Student: The target is an HdeA/HdeB family protein from Thauera, with this sequence: MKIRPFVCSLALCLGLSAPNAGAEPAQGDEMERARCSGIIDLFVAADPALEKDEQALAAAQDRAYVFLMWAHGYLSGRDGIDFARRPLNQDGITALVGEIYAVCRNDEARLFLDAVKEIR

The starting minibinder is: MSKKELQKEALEFKKLLAKKLKKAKKEAKTPKEKERIDEALEEKKVIYERNIDDPELLKELEEIAKEVEEV

Structure prediction before any mutation:
Amino acid sequence: MKIRPFVCSLALCLGLSAPNAGAEPAQGDEMERARCSGIIDLFVAADPALEKDEQALAAAQDRAYVFLMWAHGYLSGRDGIDFARRPLNQDGITALVGEIYAVCRNDEARLFLDAVKEIR
Amino acid sequence: MSKKELQKEALEFKKLLAKKLKKAKKEAKTPKEKERIDEALEEKKVIYERNIDDPELLKELEEIAKEVEEV
């Protein structure tokens, strides 16, 4: 797996690590069960200012990255691939986090997968 | 959801983070911990400023950052 320098800037925006950092990514059944409250907590836990334990931080960042990339892939498959509108850089990931938060904060008990379908 | 609404919701996530950073700053026991929080605040402010083009929302962002800095 190749990691571009601008993908590494994802870690600076949200404190996220590259996908091959050694922590297990989220699995399919974890994705199916994840609720918005858990995703919001995960995005907060991936912040380096709030989590001092480097291993816990890296694990949270790896997990957050998996959910973010899944959402990006789903939306790209639904709407057509368009990296000019949904870049995989720091700005694009910041916007995607905001989009996820917007649909999730209104009903934190809902499944993440159901919430992502509502992102337009 | 309109572009302005998306920017407002991204700012709402920033408000959540700022609330947690304010609490962490009040509980910080060392100057190094406070410095780390101030550094993270500035880094996030820059990122969000790039993603918001509405003057009213930029004013809200500045007010949020000021509140955390003043703790």
């Amino acid at each position: 797996m190749k990691i571009r320098p601008f993908v590494c800037s994802l870690a600076l925006c949200l404190g996220l690590s590259a996908p091959n950092a050694g922590a297990e990514p989220a699995q399919g059944d974890e994705m199916e069960r994840a609720r918005c409250s858990g995703i919001i907590d995960l995005f907060v836990a991936a912040d380096p200012a709030l989590e001092k334990d480097e291993q816990a931080l890296a694990a949270a960042q790896d997990r957050a990255y998996v959910f973010l990339m899944w959402a990006h892939g789903y939306l790209s498959g639904r709407d057509g691939i368009d990296f000019a509108r949904r870049p995989l850089n720091q700005d694009g990931i910041t916007a995607l986090v905001g989009e996820i938060y917007a649909v999730c904060r209104n009903d934190e008990a809902r499944l993440f997968l159901d919430a992502v379908k509502e992102i337009r | 959801m309109s572009k302005k609404e998306l920017q407002k919701e991204a700012l709402e996530f920033k408000k959540l983070l700022a609330k947690k950073l304010k609490k962490a700053k009040k509980e910080a026991k060392t100057p190094k911990e406070k410095e780390r929080i101030d550094e993270a605040l500035e880094e996030k402010k820059v990122i969000y400023e790039r993603n918001i083009d509405d003057p009213e929302l930029l004013k809200e962002l500045e007010e949020i950052a000021k509140e955390v800095e003043e703790v």

Tutor: Every structure and outcome here reflects how a prediction model sees the interface, not a laboratory measurement.

Student: In the binder's second helix, Ile47 rests against the target's Gln90 and Thr94. What does Ile47Lys do?

Tutor: Predicted binding is reduced, and the mutant cannot be placed reliably on the target. A charged group may be a poor substitute for nonpolar packing here.

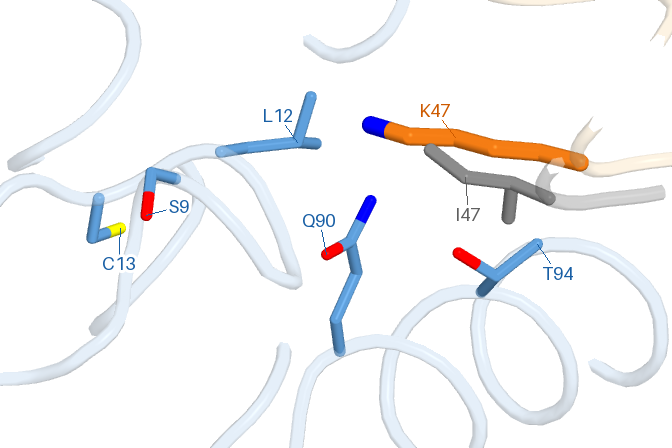
Ile47Lys near target Gln90 and Thr94, with the old side chain gray, the new one orange and target residues blue. The close-ups each come from a single predicted structure, whose polar contacts are dashed; the description keeps to bonds found in a majority of the models.

Student: Ala10, in the binder's first helix, only grazes target Gly98. How does Ala10Leu fare?

Tutor: Predicted binding is greatly improved. Leucine lies against target Thr94 and Gly98, probably filling space left by glycine's lack of a side chain. Binder Leu6 also gains contact with target Ala95 and Gly98, and binder Met1 forms a backbone-to-backbone hydrogen bond with target Arg120. This mutant becomes the parent sequence, on which further changes are made.

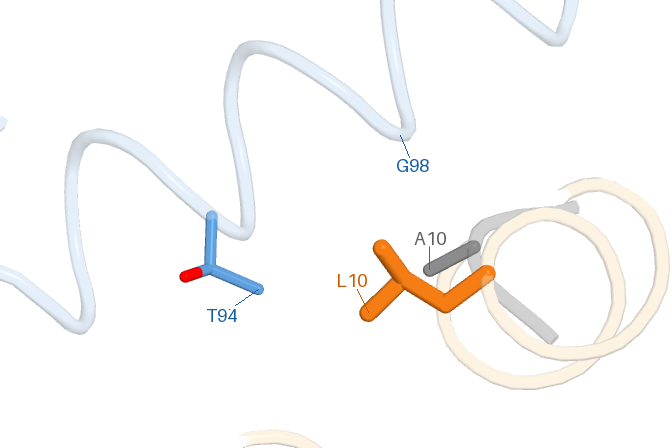
Ala10Leu beside target Thr94 and Gly98.

Student: Binder Leu6, a turn earlier, now touches target Ala95, Gly98 and Glu99. What about Leu6Arg?

Tutor: It reduces predicted binding. Arginine forms a salt bridge with Glu99 but leaves the other two residues, and the backbone bond to target Arg120 disappears. This particular side chain may not repay those losses, though the contacts leave the cause open.

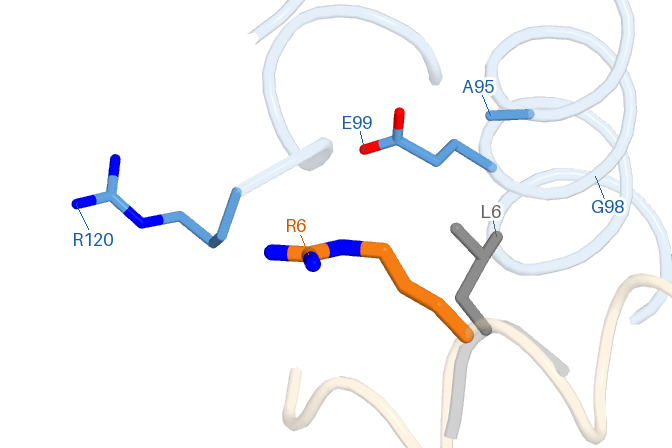
Leu6Arg with target Ala95, Gly98, Glu99 and Arg120.

Student: Leu16, in the binder's first helix, lightly brushes target Ile40, Val44 and Tyr101. What happens with Leu16Val?

Tutor: Predicted binding is reduced. Of those contacts, only a faint one with Tyr101 remains. Valine is shorter and less suited to a helix, and either property could matter.

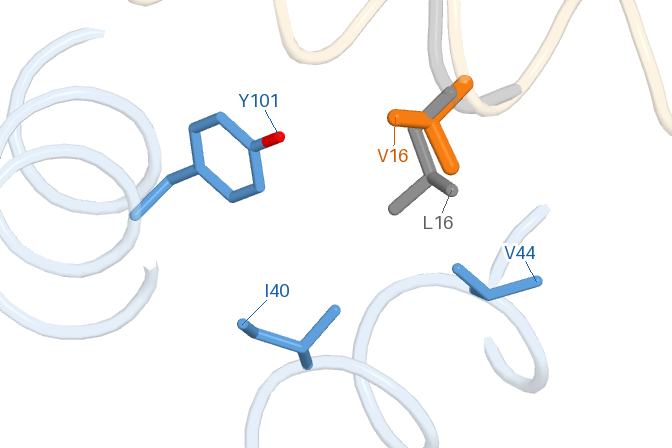
Leu16Val facing target Ile40, Val44 and Tyr101.

Student: On the same helix, Phe13 nestles against target Phe43, Val97 and Tyr101. How does Phe13Leu compare?

Tutor: Predicted binding is sharply reduced. Leucine keeps only Tyr101, and binder Ile47 loses target Thr94. The aromatic ring seems to span a hydrophobic patch that leucine cannot cover.

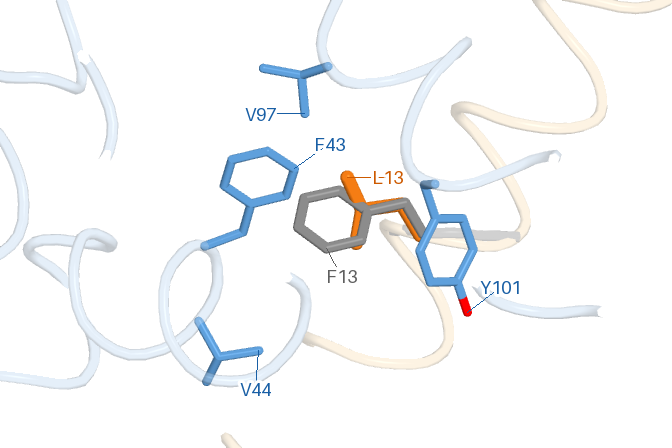
Phe13Leu among target Phe43, Val44, Val97 and Tyr101.

Student: Binder Glu9, also in the first helix, touches target Ala102 and forms a salt bridge with target Arg105. What does Glu9Gln give?

Tutor: A large reduction in predicted binding. Glutamine still touches Ala102 and hydrogen-bonds to Arg105, while the salt bridge passes to binder Glu12. Hydrogen bonds to the target backbone at Ala49 and Arg120 are lost. Since the two side chains are similar in shape, the negative charge probably matters at this position.

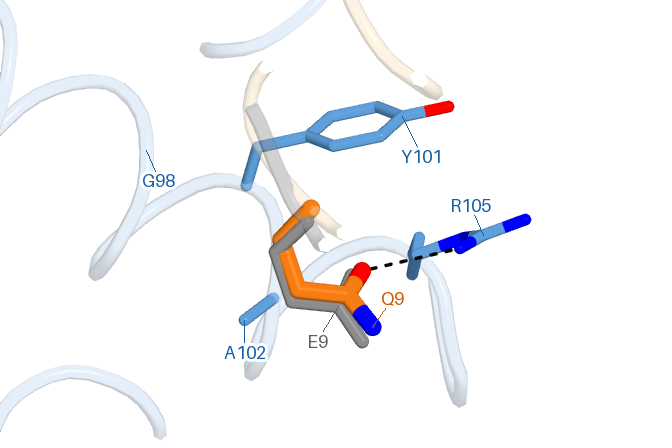
Glu9Gln near target Tyr101, Ala102 and Arg105.

Student: And Glu9Trp, replacing that same partner of target Ala102 and Arg105?

Tutor: Predicted binding is again greatly reduced. Tryptophan lies against both residues but makes no salt bridge, and binder Glu12 loses its contact with Arg105. Added bulk apparently cannot replace the charge pair.

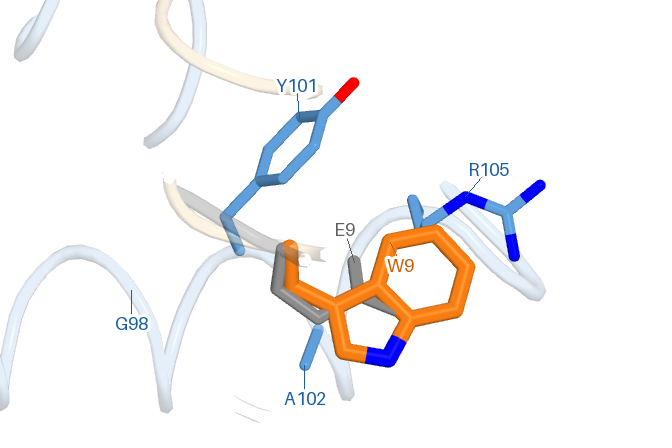
Glu9Trp near target Tyr101, Ala102 and Arg105.

Student: Met1, in the binder's opening loop, touches target Ala102 and bonds to the backbone of target Arg120. What about Met1Tyr?

Tutor: This change reduces predicted binding. Tyrosine contacts Ala102 and hydrogen-bonds to its backbone, but the Arg120 bond goes, and binder Leu6 loses target Ala95 and Gly98. The ring may shift how this end of the binder sits.

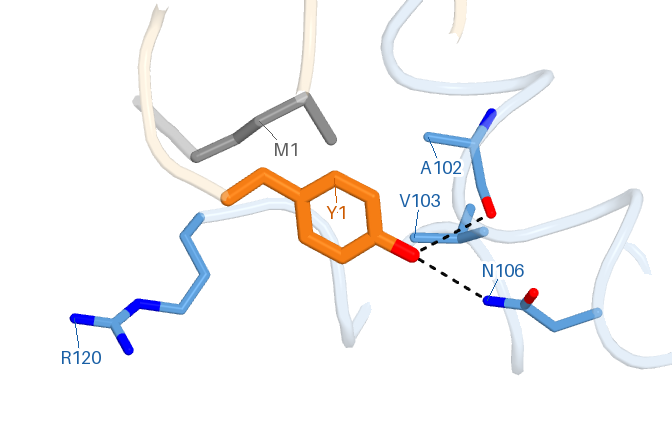
Met1Tyr with target Ala102, Val103, Asn106 and Arg120.

Student: In the binder's first helix, Glu12 leans on target Arg105. How does Glu12Trp do?

Tutor: Predicted binding is strongly reduced. Tryptophan still meets Arg105, but binder Met1 loses its bond to target Arg120, and binder Arg36 loses its bonds to target Pro48 and Ala49. The bulky ring may disturb the overall fit, and removing a negative charge near Arg105 could add to the cost.

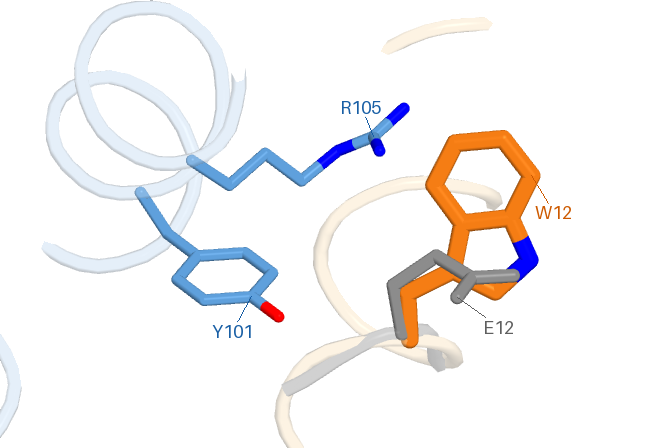
Glu12Trp beside target Tyr101 and Arg105.

Student: Binder Leu10 covers target Thr94 and Gly98. What follows from Leu10Ser?

Tutor: Predicted binding is greatly reduced. Serine scarcely reaches Gly98, and binder Met1 and Leu6 also lose contacts. Together with the alanine comparison, this suggests that the site favors a sizeable nonpolar side chain.

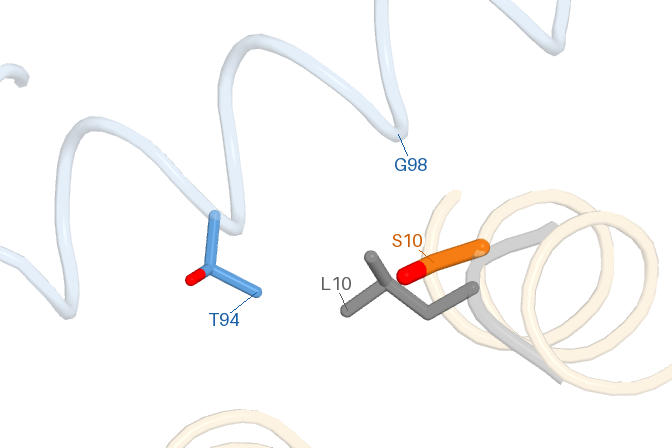
Leu10Ser opposite target Thr94 and Gly98.

Student: Back at binder Phe13, against target Phe43, Val97 and Tyr101, what does Phe13Asp do?

Tutor: It reduces predicted binding severely, and no dependable bound arrangement emerges. Putting a short, charged side chain against that hydrophobic patch would probably cost both packing and favorable interactions with water.

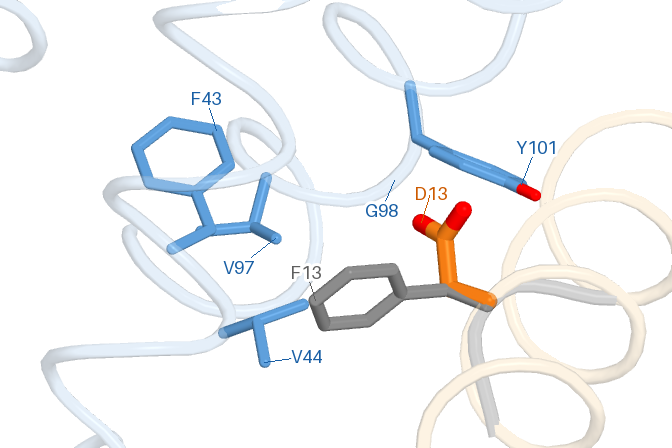
Phe13Asp overlaid on the parent sequence's pose, with target Phe43, Val97 and Tyr101.

Student: Arg36, in the binder's second helix, hydrogen-bonds to the backbone of target Pro48 and Ala49 and touches target Lys52. What about Arg36Ile?

Tutor: Predicted binding is much reduced. Isoleucine makes no lasting contact with the target, and binder Ile47 loses target Thr94. Arginine's reach and hydrogen-bond donors likely secure this target loop, and isoleucine offers neither.

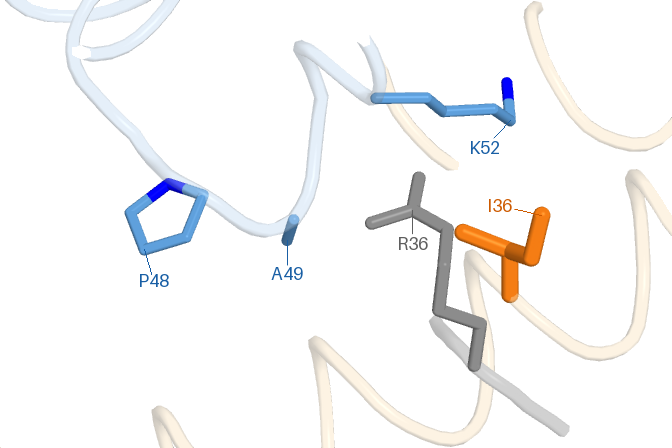
Arg36Ile beside target Pro48, Ala49 and Lys52.

Student: Binder Leu6 still sits against target Ala95, Gly98 and Glu99. How does Leu6Lys turn out?

Tutor: Predicted binding is improved, and Leu6Lys joins Ala10Leu in the parent sequence. Lysine forms a salt bridge with Glu99, although it comes near the positive charge of target Arg85 and the bond to target Arg120 is lost. Binder Glu12 gains packing with target Tyr101, as do binder Arg50 and Asn51 with target Asp91. Arginine makes the same bridge, so the contacts do not clearly explain why only lysine helps.

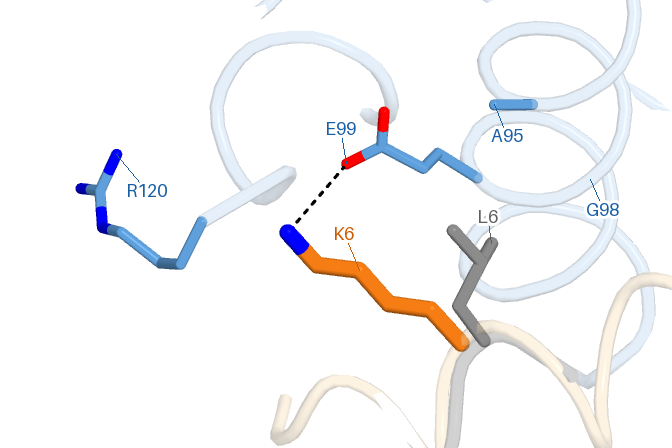
Leu6Lys with target Ala95, Gly98, Glu99 and Arg120.

Student: In this parent sequence, binder Leu16 rests on target Tyr101. What does Leu16Val do here?

Tutor: This time predicted binding is greatly reduced. Valine keeps the Tyr101 contact, so no lost partner accounts for the result. Its weaker preference for helices would fit both backgrounds.

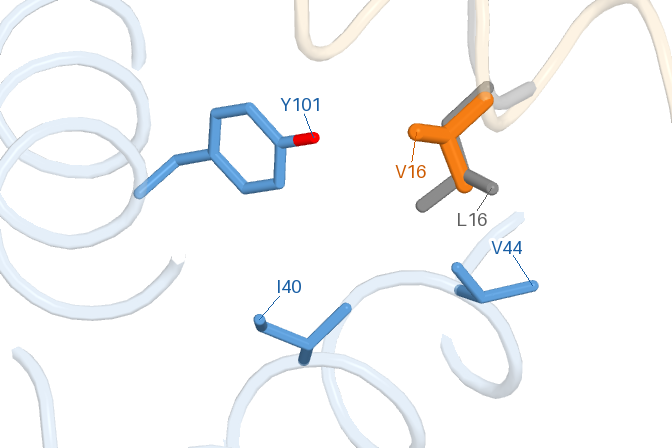
Leu16Val in the Lys6 background, with target Ile40, Val44 and Tyr101.

Student: Arg50, in the binder's second helix, lies against target Asp91 and forms a salt bridge with it. What about Arg50Lys?

Tutor: Predicted binding is sharply reduced, even though lysine keeps both interactions. The contacts give no explanation, but arginine's broad, flat charged group may pair better with aspartate.

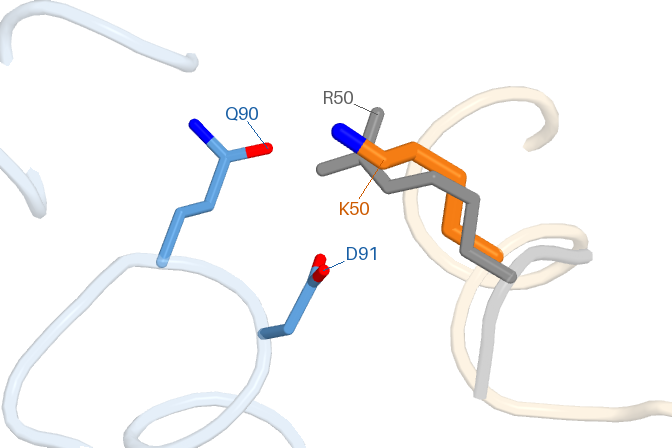
Arg50Lys near target Gln90 and Asp91.

Student: And Arg50Thr, at that same position opposite target Asp91?

Tutor: That also greatly reduces predicted binding. Threonine loses Asp91 and only skims target Thr94, probably because it is short and uncharged. Binder Lys6 loses its bridge to target Glu99, and contacts with target Gln90 and Ala102 are lost at binder Ile47 and Met1, respectively.

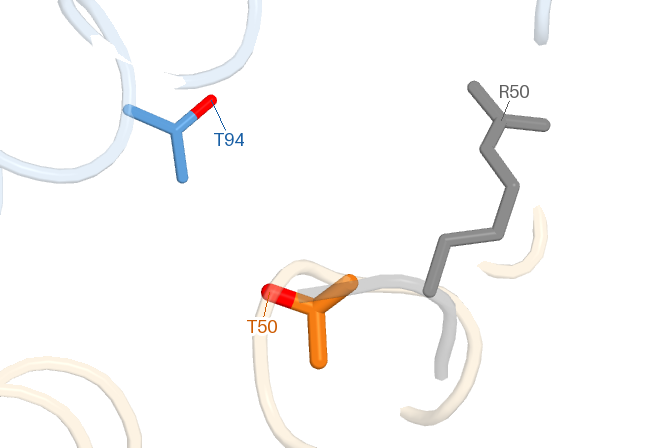
Arg50Thr near target Thr94, with the old binder overlaid on the new pose.

Student: Next along the binder, Asn51 touches target Asp91 and Thr94. How does Asn51Thr fare?

Tutor: Predicted binding is strongly reduced. Threonine keeps only Thr94, and binder Lys6 now approaches another positive charge, target Arg86. Asparagine's amide may be better placed to reach Asp91.

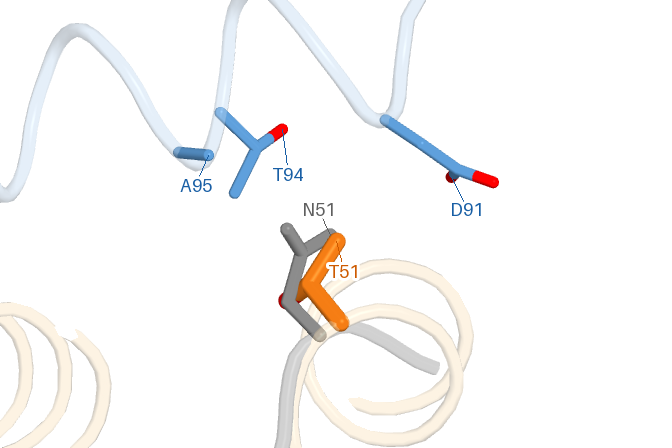
Asn51Thr with target Asp91, Thr94 and Ala95.

Student: Leu21, in the binder's first helix, meets Ala49 and Leu50 in a target loop. What does Leu21Ile do?

Tutor: It improves predicted binding, and the change is kept. Isoleucine touches the same two residues, while binder Ala40 gains contact with target Pro48 and binder Asn51 hydrogen-bonds to target Asp91. The different branching may seat the binder more snugly.

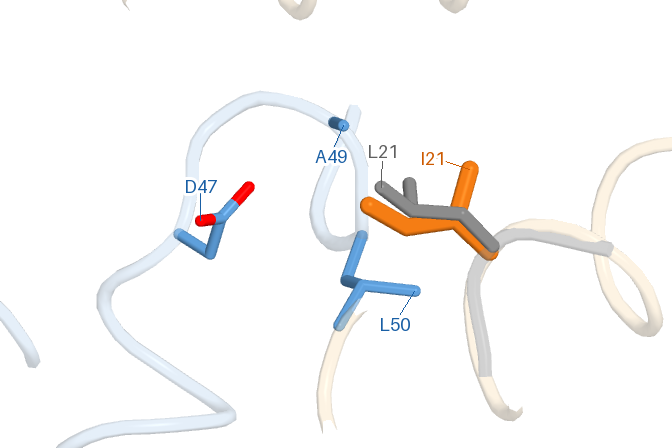
Leu21Ile beside target Asp47, Ala49 and Leu50.

Student: Which sequence ranks highest overall?

Tutor: The one carrying Leu6Lys, Ala10Leu and Leu21Ile. Its predicted binding is greatly improved over the start, and its interface is modelled with confidence: MSKKEKQKELLEFKKLLAKKIKKAKKEAKTPKEKERIDEALEEKKVIYERNIDDPELLKELEEIAKEVEEV

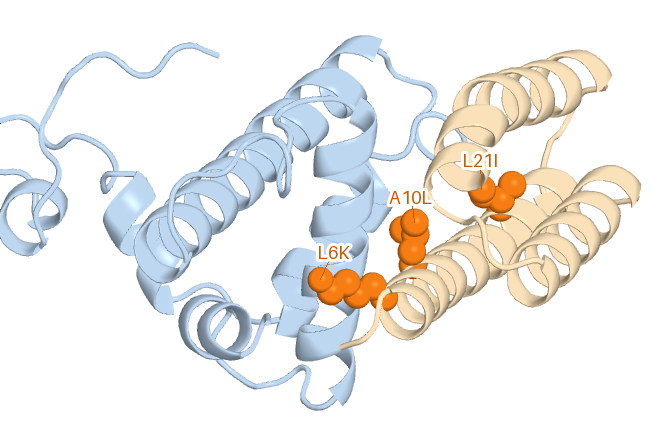
The whole final complex, with the target pale blue, the binder pale orange and the side chains changed by Leu6Lys, Ala10Leu and Leu21Ile as orange spheres.

Student: What does this target want from a binder?

Tutor: The predictions favor a nonpolar center, with the binder's aromatic Phe13 on target Phe43, Val97 and Tyr101, and its Leu10 over target Thr94 and Gly98. Around these, they prefer leucine at binder position 16 and isoleucine at 21 and 47.

They also favor specific polar partners: binder Glu9 for target Arg105, binder Lys6 for target Glu99, binder Arg50 and Asn51 for target Asp91, and binder Arg36 for the target backbone at Pro48 and Ala49.

In the binder, they argue against small residues at 10, aspartate at 13, lysine at 47, a neutral residue at 9, and bulky rings at 1 or 12. Even similar side chains are not interchangeable: leucine at 13, valine at 16 and lysine at 50 all reduce predicted binding, while position 6 favors lysine over arginine.